The target is a GntR family DNA-binding transcriptional regulator from Micromonosporaceae, possibly a single domain of it: MPIPHTAREIEADLTRRIAAGEFRPGARLPTYDALAEEYGSARRTVARAVDALKARGLVVGVPGSGTYVAE

The starting design is a 90-residue minibinder: SSRLYEELKGLPKEALEEILEIYEEYDESEDDSDEALMEAGFKIIDILEKSGNKYLVSYVLNQLKAALNGNSNGFYDFRDVVKAVLKEMQ

Predicted complex (target, then binder):
Amino acid sequence: MPIPHTAREIEADLTRRIAAGEFRPGARLPTYDALAEEYGSARRTVARAVDALKARGLVVGVPGSGTYVAE
Amino acid sequence: SSRLYEELKGLPKEALEEILEIYEEYDESEDDSDEALMEAGFKIIDILEKSGNKYLVSYVLNQLKAALNGNSNGFYDFRDVVKAVLKEMQ
Repeated sequence: MPIPHTAREIEADLTRRIAAGEFRPGARLPTYDALAEEYGSARRTVARAVDALKARGLVVGVPGSGTYVAE
Repeated sequence: SSRLYEELKGLPKEALEEILEIYEEYDESEDDSDEALMEAGFKIIDILEKSGNKYLVSYVLNQLKAALNGNSNGFYDFRDVVKAVLKEMQ
């Protein structure tokens, strides 16, 4: 069985995917639940990873709309 | 939303702090079950019901339902707005 990704690994991988242009500025990220499924991790682990991306200014949460790559 | 932010500003600081403690306890648990999510959500709703704010109760109930159906973004959005309101109070 694969080991679930840690919050640090998810943060690093999402950073790489944003830098590679998979998600352009202003694009919406998948939901926390979809990301949790992708990385084999709990929702709270994804939430911690996304919190780190927000703190770095790479993404912004828009309540009721989603999480977006920062401009 | 600005409505959510304004409604939360109407709560006592202590209530907002209790809500954040519930999220922290949920996050620190290793229980990823729907039961744990529901328990956290209804603890928050209980606090909001004591405030008499029907808008906030309905908001959290809807986000809890969405989370149980695979969209947890709103549940965490609520936490983030609570944090923002507390930051303004202090």

At the site, the target's helices present arginines R43, R44 and R48, aromatic Y32, acidic D33 and D51, and basic K54, while its loops contribute T31, P63 and G64. The binder meets this surface mainly with helix 5, and reaches the arginines through D27 in helix 2 and D32 in the following loop.

Every structure and change in binding here is computed, not measured. All edits are to the binder, and each variant is built on and compared with the working design, the best so far.

## Variant 1

Given Y26->K, E30->D and N73->F, predicted binding drops, and the binder has no reliable placement. N73, in helix 5, had rested against target T31 and Y32 and hydrogen-bonded to the latter's backbone. Phenylalanine cannot make that side-chain bond, a plausible cost, though the new lysine near the target's arginines could also hurt.

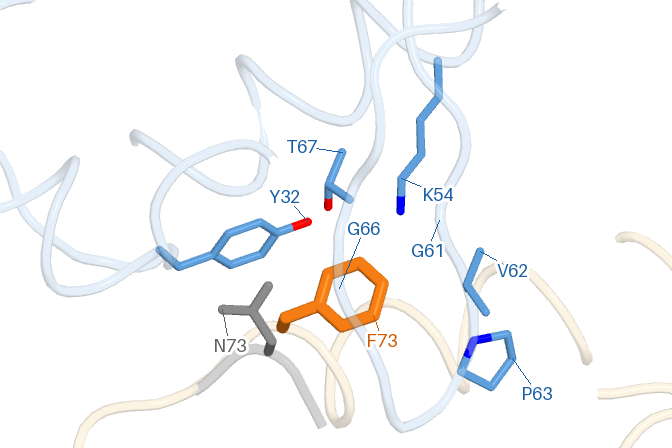
N73->F near target Y32, P63 and T67, with the old side chain gray, the new one orange and target residues blue. Here and below, any dashes link polar atoms that lie close in one sampled model; the text follows the consensus of the predictions, so the two can differ.

## Variant 2

S29->D, D31->E and N71->A give weaker predicted binding than the working design. S29 had no steady contact, while loop residues D31 and N71 only grazed the target. The variant yields no trustworthy complex, and those faint contacts do not explain why.

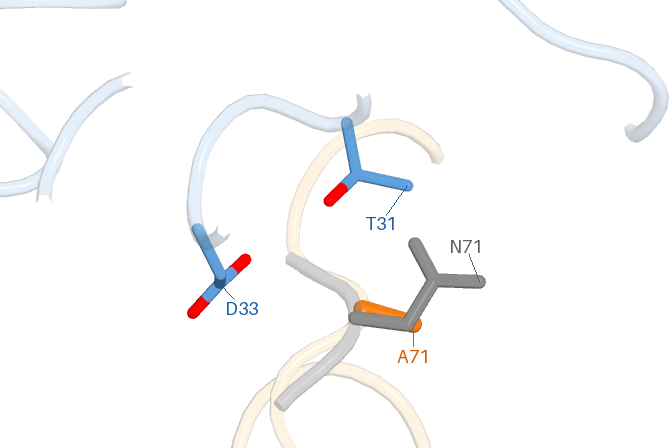
N71->A beside target T31 and D33.

## Variant 3

Here is the prediction for D32->W, N71->Y and Y76->M: binding is far down, with no convincing fit. D32 had formed a salt bridge with target R43, and Y76, in helix 5, lay against target Y32 and A47. Removing both a paired charge and an aromatic ring probably undermines two separate anchors.

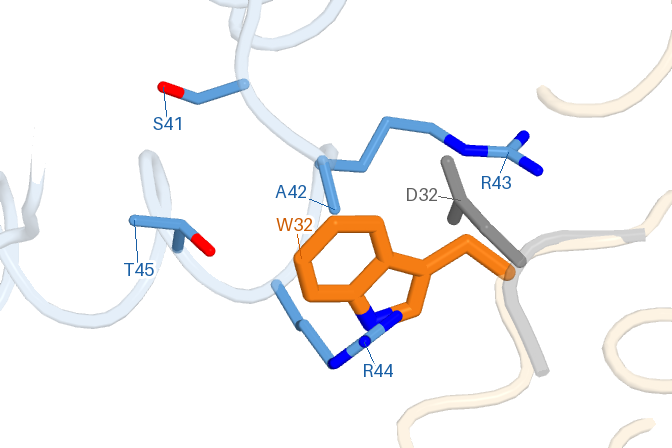
D32->W, laid onto the earlier design's pose, near target A42, R43 and R44.

## Variant 4

With D31->R, L37->Y and N71->L, modelled binding holds steady. R31 bonds to target R44 through its backbone, and Y37, in helix 3, leans on target R43, while L71 stays peripheral. Helix 5 loses contacts with target T31, P63 and G64, so gains and losses may cancel. The edits are not kept.

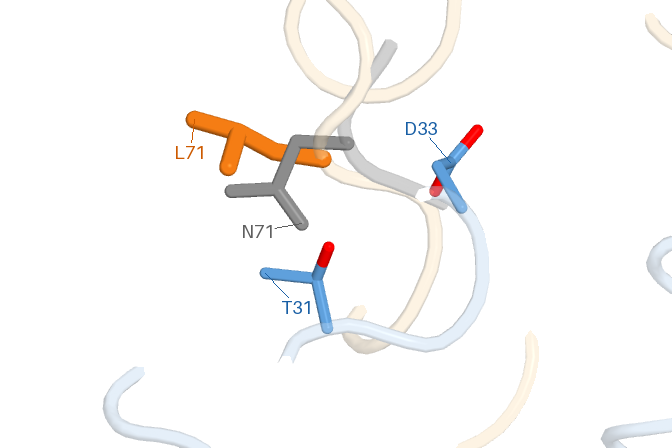
N71->L beside target T31 and D33.

## Variant 5

Given Y26->F and D31->E, predicted binding stays level. Both positions only skimmed the target; E31 still does, and F26 makes no steady contact. Binder D34 gains a salt bridge with target R43, but D77 loses its bond to target G64. The starting design stays.

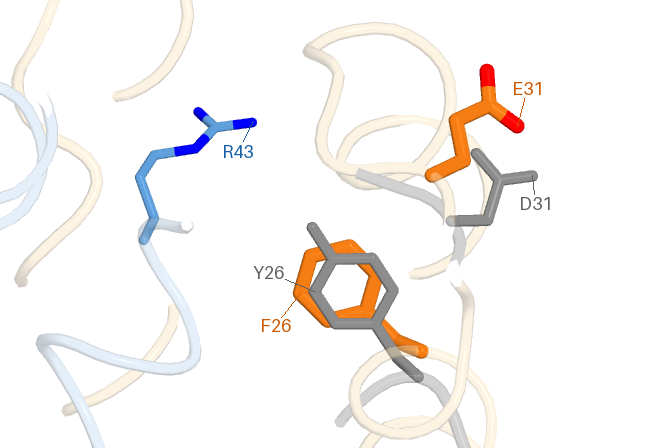
D31->E and Y26->F with target R43.

## Variant 6

L37->M and S72->L are predicted to bind more weakly than the working design, with no dependable pose. L37 was marginal, but S72, in helix 5, hydrogen-bonded to target D33 through both backbone and side chain. Leucine offers that carboxylate a greasy group in place of a hydroxyl, likely a poor trade.

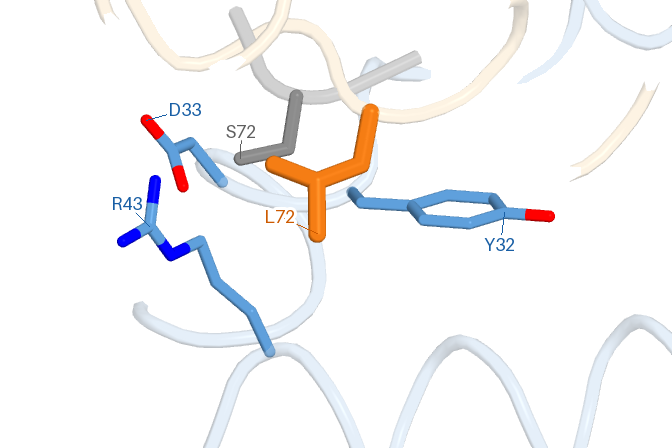
S72->L near target Y32, D33 and R43.

## Variant 7

For L37->M, S72->E and D77->N, the computed call is that binding is sharply down. No clear complex emerges, but glutamate at 72 would face the like charge of target D33. Changing D77, which had touched target P63 and bonded to the G64 backbone, may add to the damage.

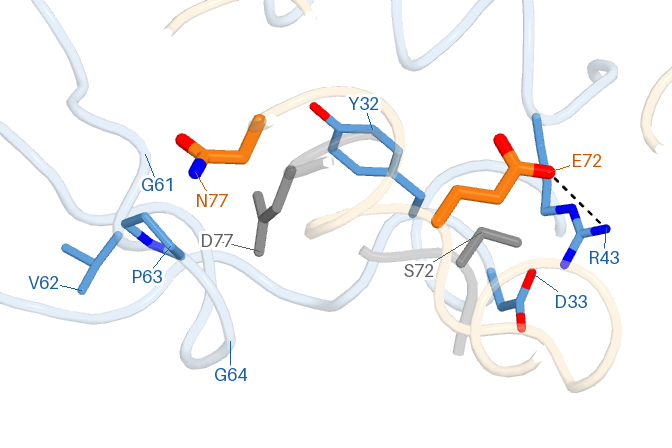
S72->E and D77->N with target D33, P63 and G64.

## Variant 8

With A67->I, N73->D and D77->K, predicted binding weakens and the binder's position becomes uncertain. A67, in helix 4, was barely involved. The other edits put an acid near target D33 and reverse the charge beside target P63 and G64; either could unsettle helix 5.

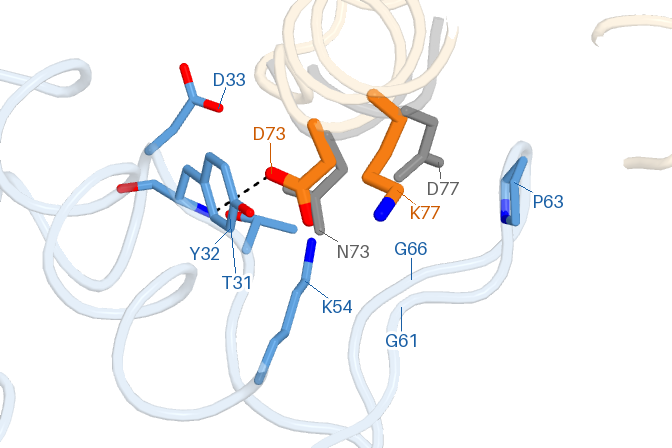
N73->D and D77->K near target Y32, D33, K54 and P63.

## Variant 9

Given D32->A, S72->N and D80->N, expected binding drops steeply, leaving no credible pose. D32 had paired with target R43, and D80, in helix 5, with target K54. Neutral replacements cannot keep those salt bridges, and asparagine may fit target D33 less neatly than serine.

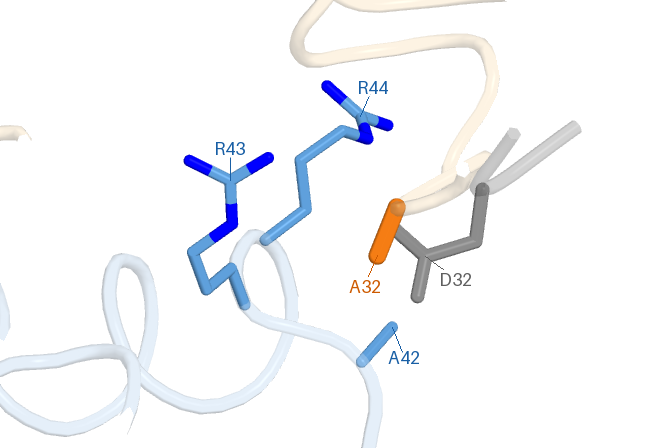
D32->A beside target A42, R43 and R44.

## Variant 10

D34->E and N73->F come out weaker than the working design in predicted binding, without a settled fit. D34, in helix 3, only brushed target R43, and glutamate keeps its charge. Suspicion again falls on losing the hydrogen bond from N73 to the backbone of target Y32.

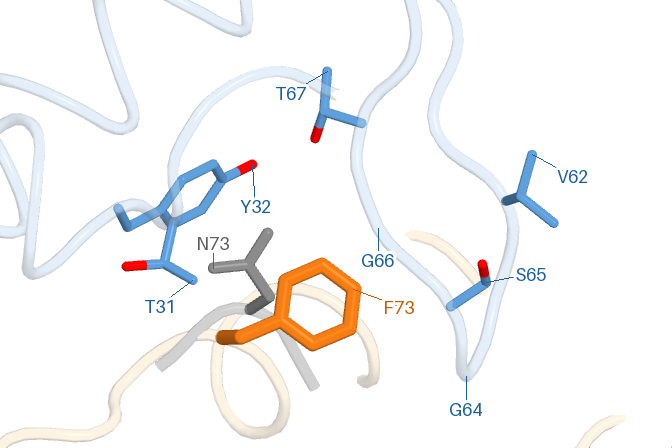
N73->F near target T31, Y32 and T67.

## Variant 11

Here is the prediction for E30->K and L37->I: binding is up by a large margin. This becomes the working design.

Like their predecessors, K30 in the loop and I37 in helix 3 only graze target R44 and R43, respectively. The change is around them: Y26 now lies against target R44 and bonds to it through its backbone, while D27 switches its salt bridge from target R48 to R44. In helix 5, D77 leaves target P63 and G64 for Y32 and K54, and R79 releases target D51. The benefit looks indirect, perhaps a reseating of the binder, and neither edit can be credited alone.

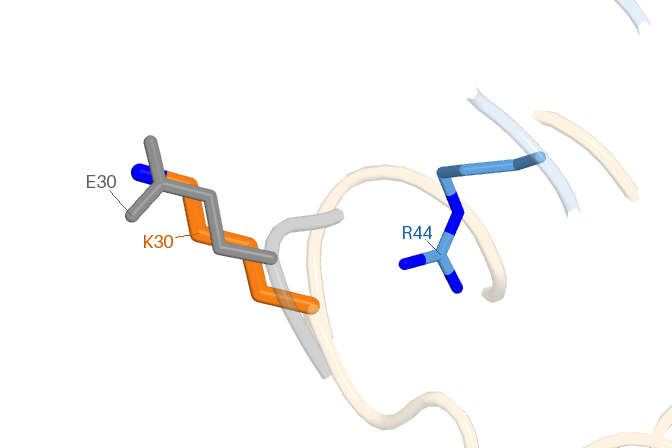
E30->K beside target R44.

## Variant 12

With D27->P and S72->T, modelled binding weakens greatly, and no reliable complex forms. Proline removes the acid paired with target R44 and may distort helix 2. Threonine keeps a hydroxyl for target D33, though its extra methyl could crowd the contact.

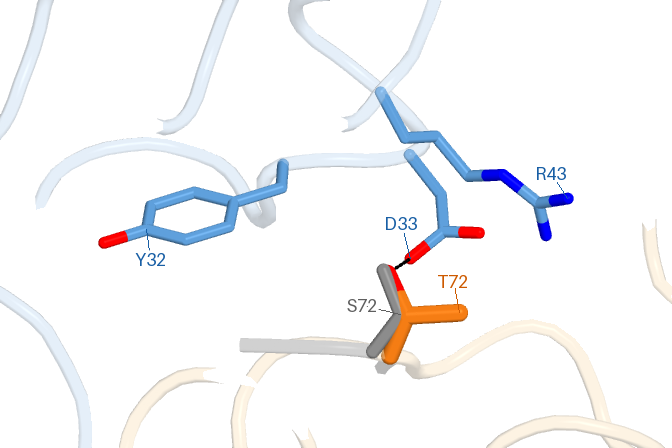
S72->T near target Y32, D33 and R43.

## Variant 13

Given Y26->W, S72->Y and N73->L, predicted binding falls a long way. The original residues hydrogen-bonded to target R44, D33 and Y32, respectively. There is no firm pose to inspect, but a bulky ring at 72 and a nonpolar chain at 73 seem ill suited to close polar contacts.

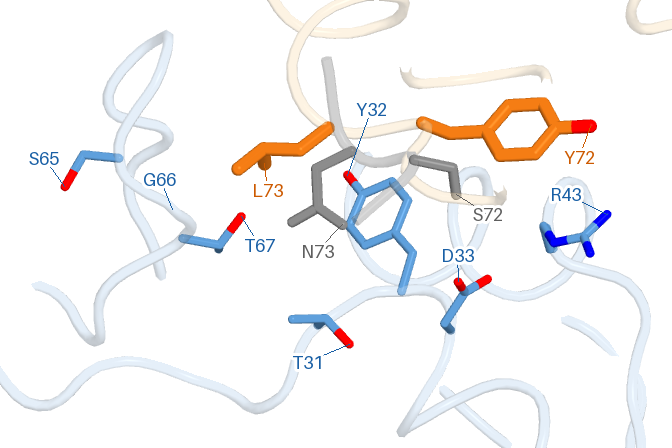
N73->L and S72->Y with target T31, Y32 and D33.

## Variant 14

Q63->P, N73->D and Y76->W give far weaker computed binding than the working design. D73 keeps the bond to target Y32 but sits near the like charge of target D33. W76 still covers target Y32 and A47, yet Y26 and D27 lose their hold on target R44. Proline at 63 makes no steady contact, though it could disturb helix 4.

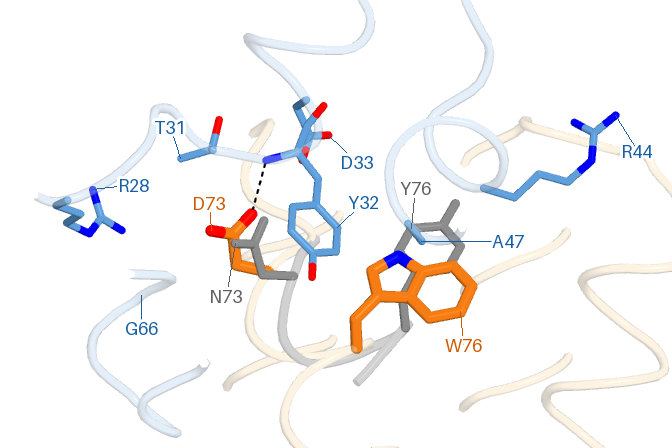
N73->D and Y76->W among target Y32, D33, R44 and A47.

## Variant 15

For D27->A, N71->D and D77->N, the prediction is that binding is far down. A27 gives up the salt bridge to target R44, and Y26 lets go of that arginine too. N77 hydrogen-bonds to target K54 but no longer pairs charges with it. D71 gains a salt bridge to target R28, apparently too little to compensate.

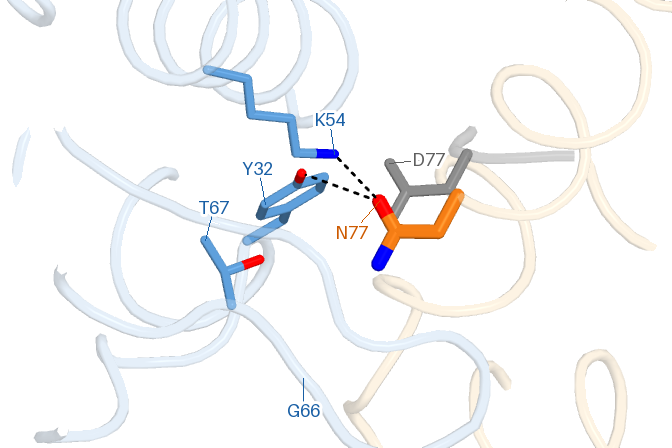
D77->N near target Y32 and K54.

## Variant 16

With K30->R, I37->L and Y59->R, expected binding weakens sharply. R30 contacts target R44 directly, bringing its positive charge close to both that residue and target R48, while Y26 and D27 lose their grip there. Repulsion is plausible, but restoring L37 may matter too. R59, in helix 4, finds no steady partner.

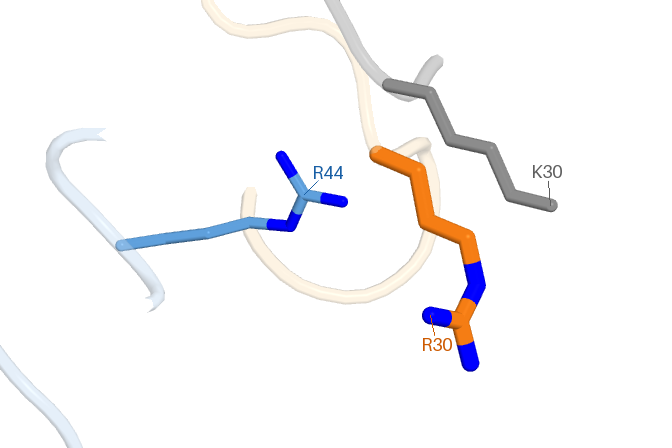
K30->R beside target R44.

## Variant 17

Given S33->Q and N71->Y, predicted binding drops heavily. Loop residue Q33 makes new hydrogen bonds to target R43, but D27 and D31 lose their links to target R44, and Y71 gives up asparagine's packing against target T31. Extra bonds to one arginine do not seem to repay those losses.

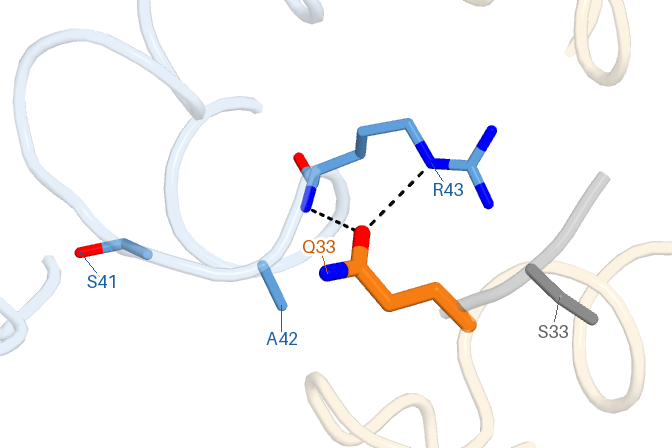
S33->Q with target S41, A42 and R43.

## Variant 18

E49->K, Y59->W and N71->D give stronger predicted binding than the working design, and all three are carried forward.

W59 packs against target P63, which tyrosine only brushed; a broad aromatic face suits a proline ring. Binder D77 and V81 also settle against that proline. D71 stays on target T31 and adds a salt bridge with target R28, despite the nearby negative charge of target D33. K49, in helix 3, has no steady contact. The new packing and charge pair may both help, but neither is isolated.

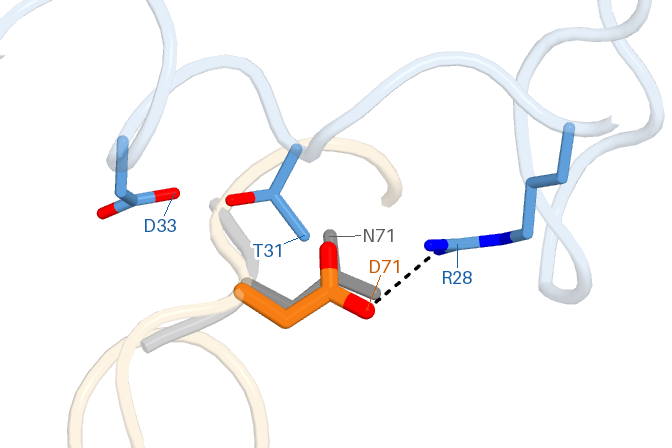
N71->D with target R28, T31 and D33.

## Variant 19

Here is the computed call for Y26->F and G70->A: binding is down. A70 preserves the loop's backbone bond to target T31. F26, however, hardly reaches target R44, and Y76 loses its bond to that arginine's backbone. Y26->F had no apparent cost in variant 5, perhaps because Y26 was not yet engaged, though alanine could also strain the loop here.

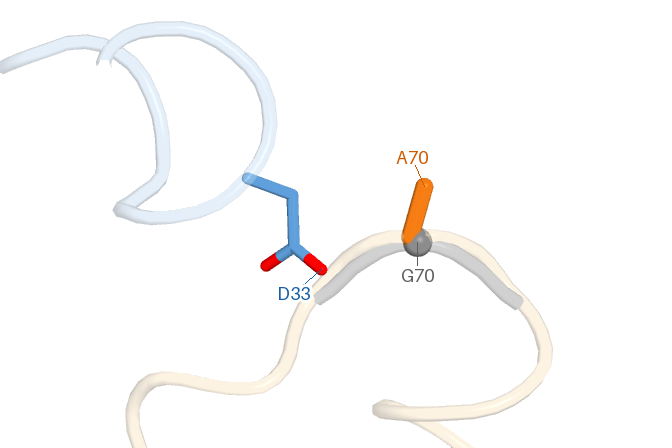
G70->A near target D33.

## The final design

The best design is variant 18, which carries E30->K, L37->I, E49->K, Y59->W and N71->D. It has a confidently modelled interface and is predicted to bind far better than the start.

Its sequence is: SSRLYEELKGLPKEALEEILEIYEEYDESKDDSDEAIMEAGFKIIDILKKSGNKYLVSWVLNQLKAALNGDSNGFYDFRDVVKAVLKEMQ

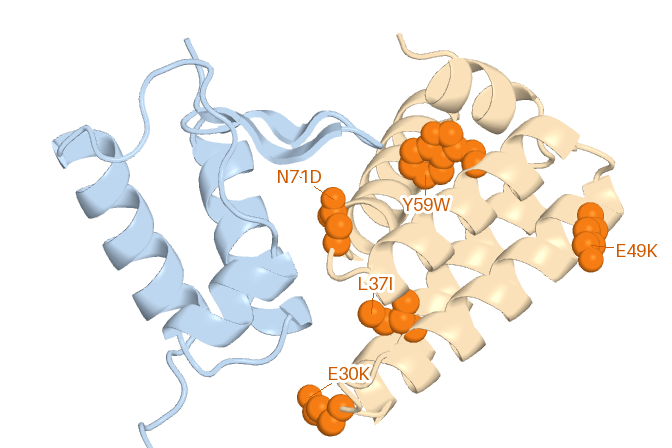
The final complex, with the target pale blue, the binder pale orange and side chains that differ from the start as orange spheres.

## What this target wants

The predictions favor acidic side chains facing the target's positive charges: binder D27 with target R44, D32 and D34 with target R43, D71 with target R28, and D77 and D80 with target K54. The hold on target R44, supported by binder Y26, looks especially valuable. Once the D27 salt bridge is there, every variant that loses it fares far worse.

In helix 5, they favor a small serine at 72 for target D33, a neutral asparagine at 73 for the backbone of target Y32, and tyrosine at 76 lying across target Y32, R43, R44 and A47. Every variant altering one of these does worse, though always alongside other edits. Nonpolar surface from W59 and V81 suits target P63, and K30 with I37 is worth keeping as a pair despite little direct contact.

The changes to avoid, on these predictions, are bulk at 72, hydrophobic or acidic residues at 73, prolines in helices, and neutralizing the paired acids. A new contact is also a doubtful bargain when it comes with a looser hold by Y26 or D27 on target R44.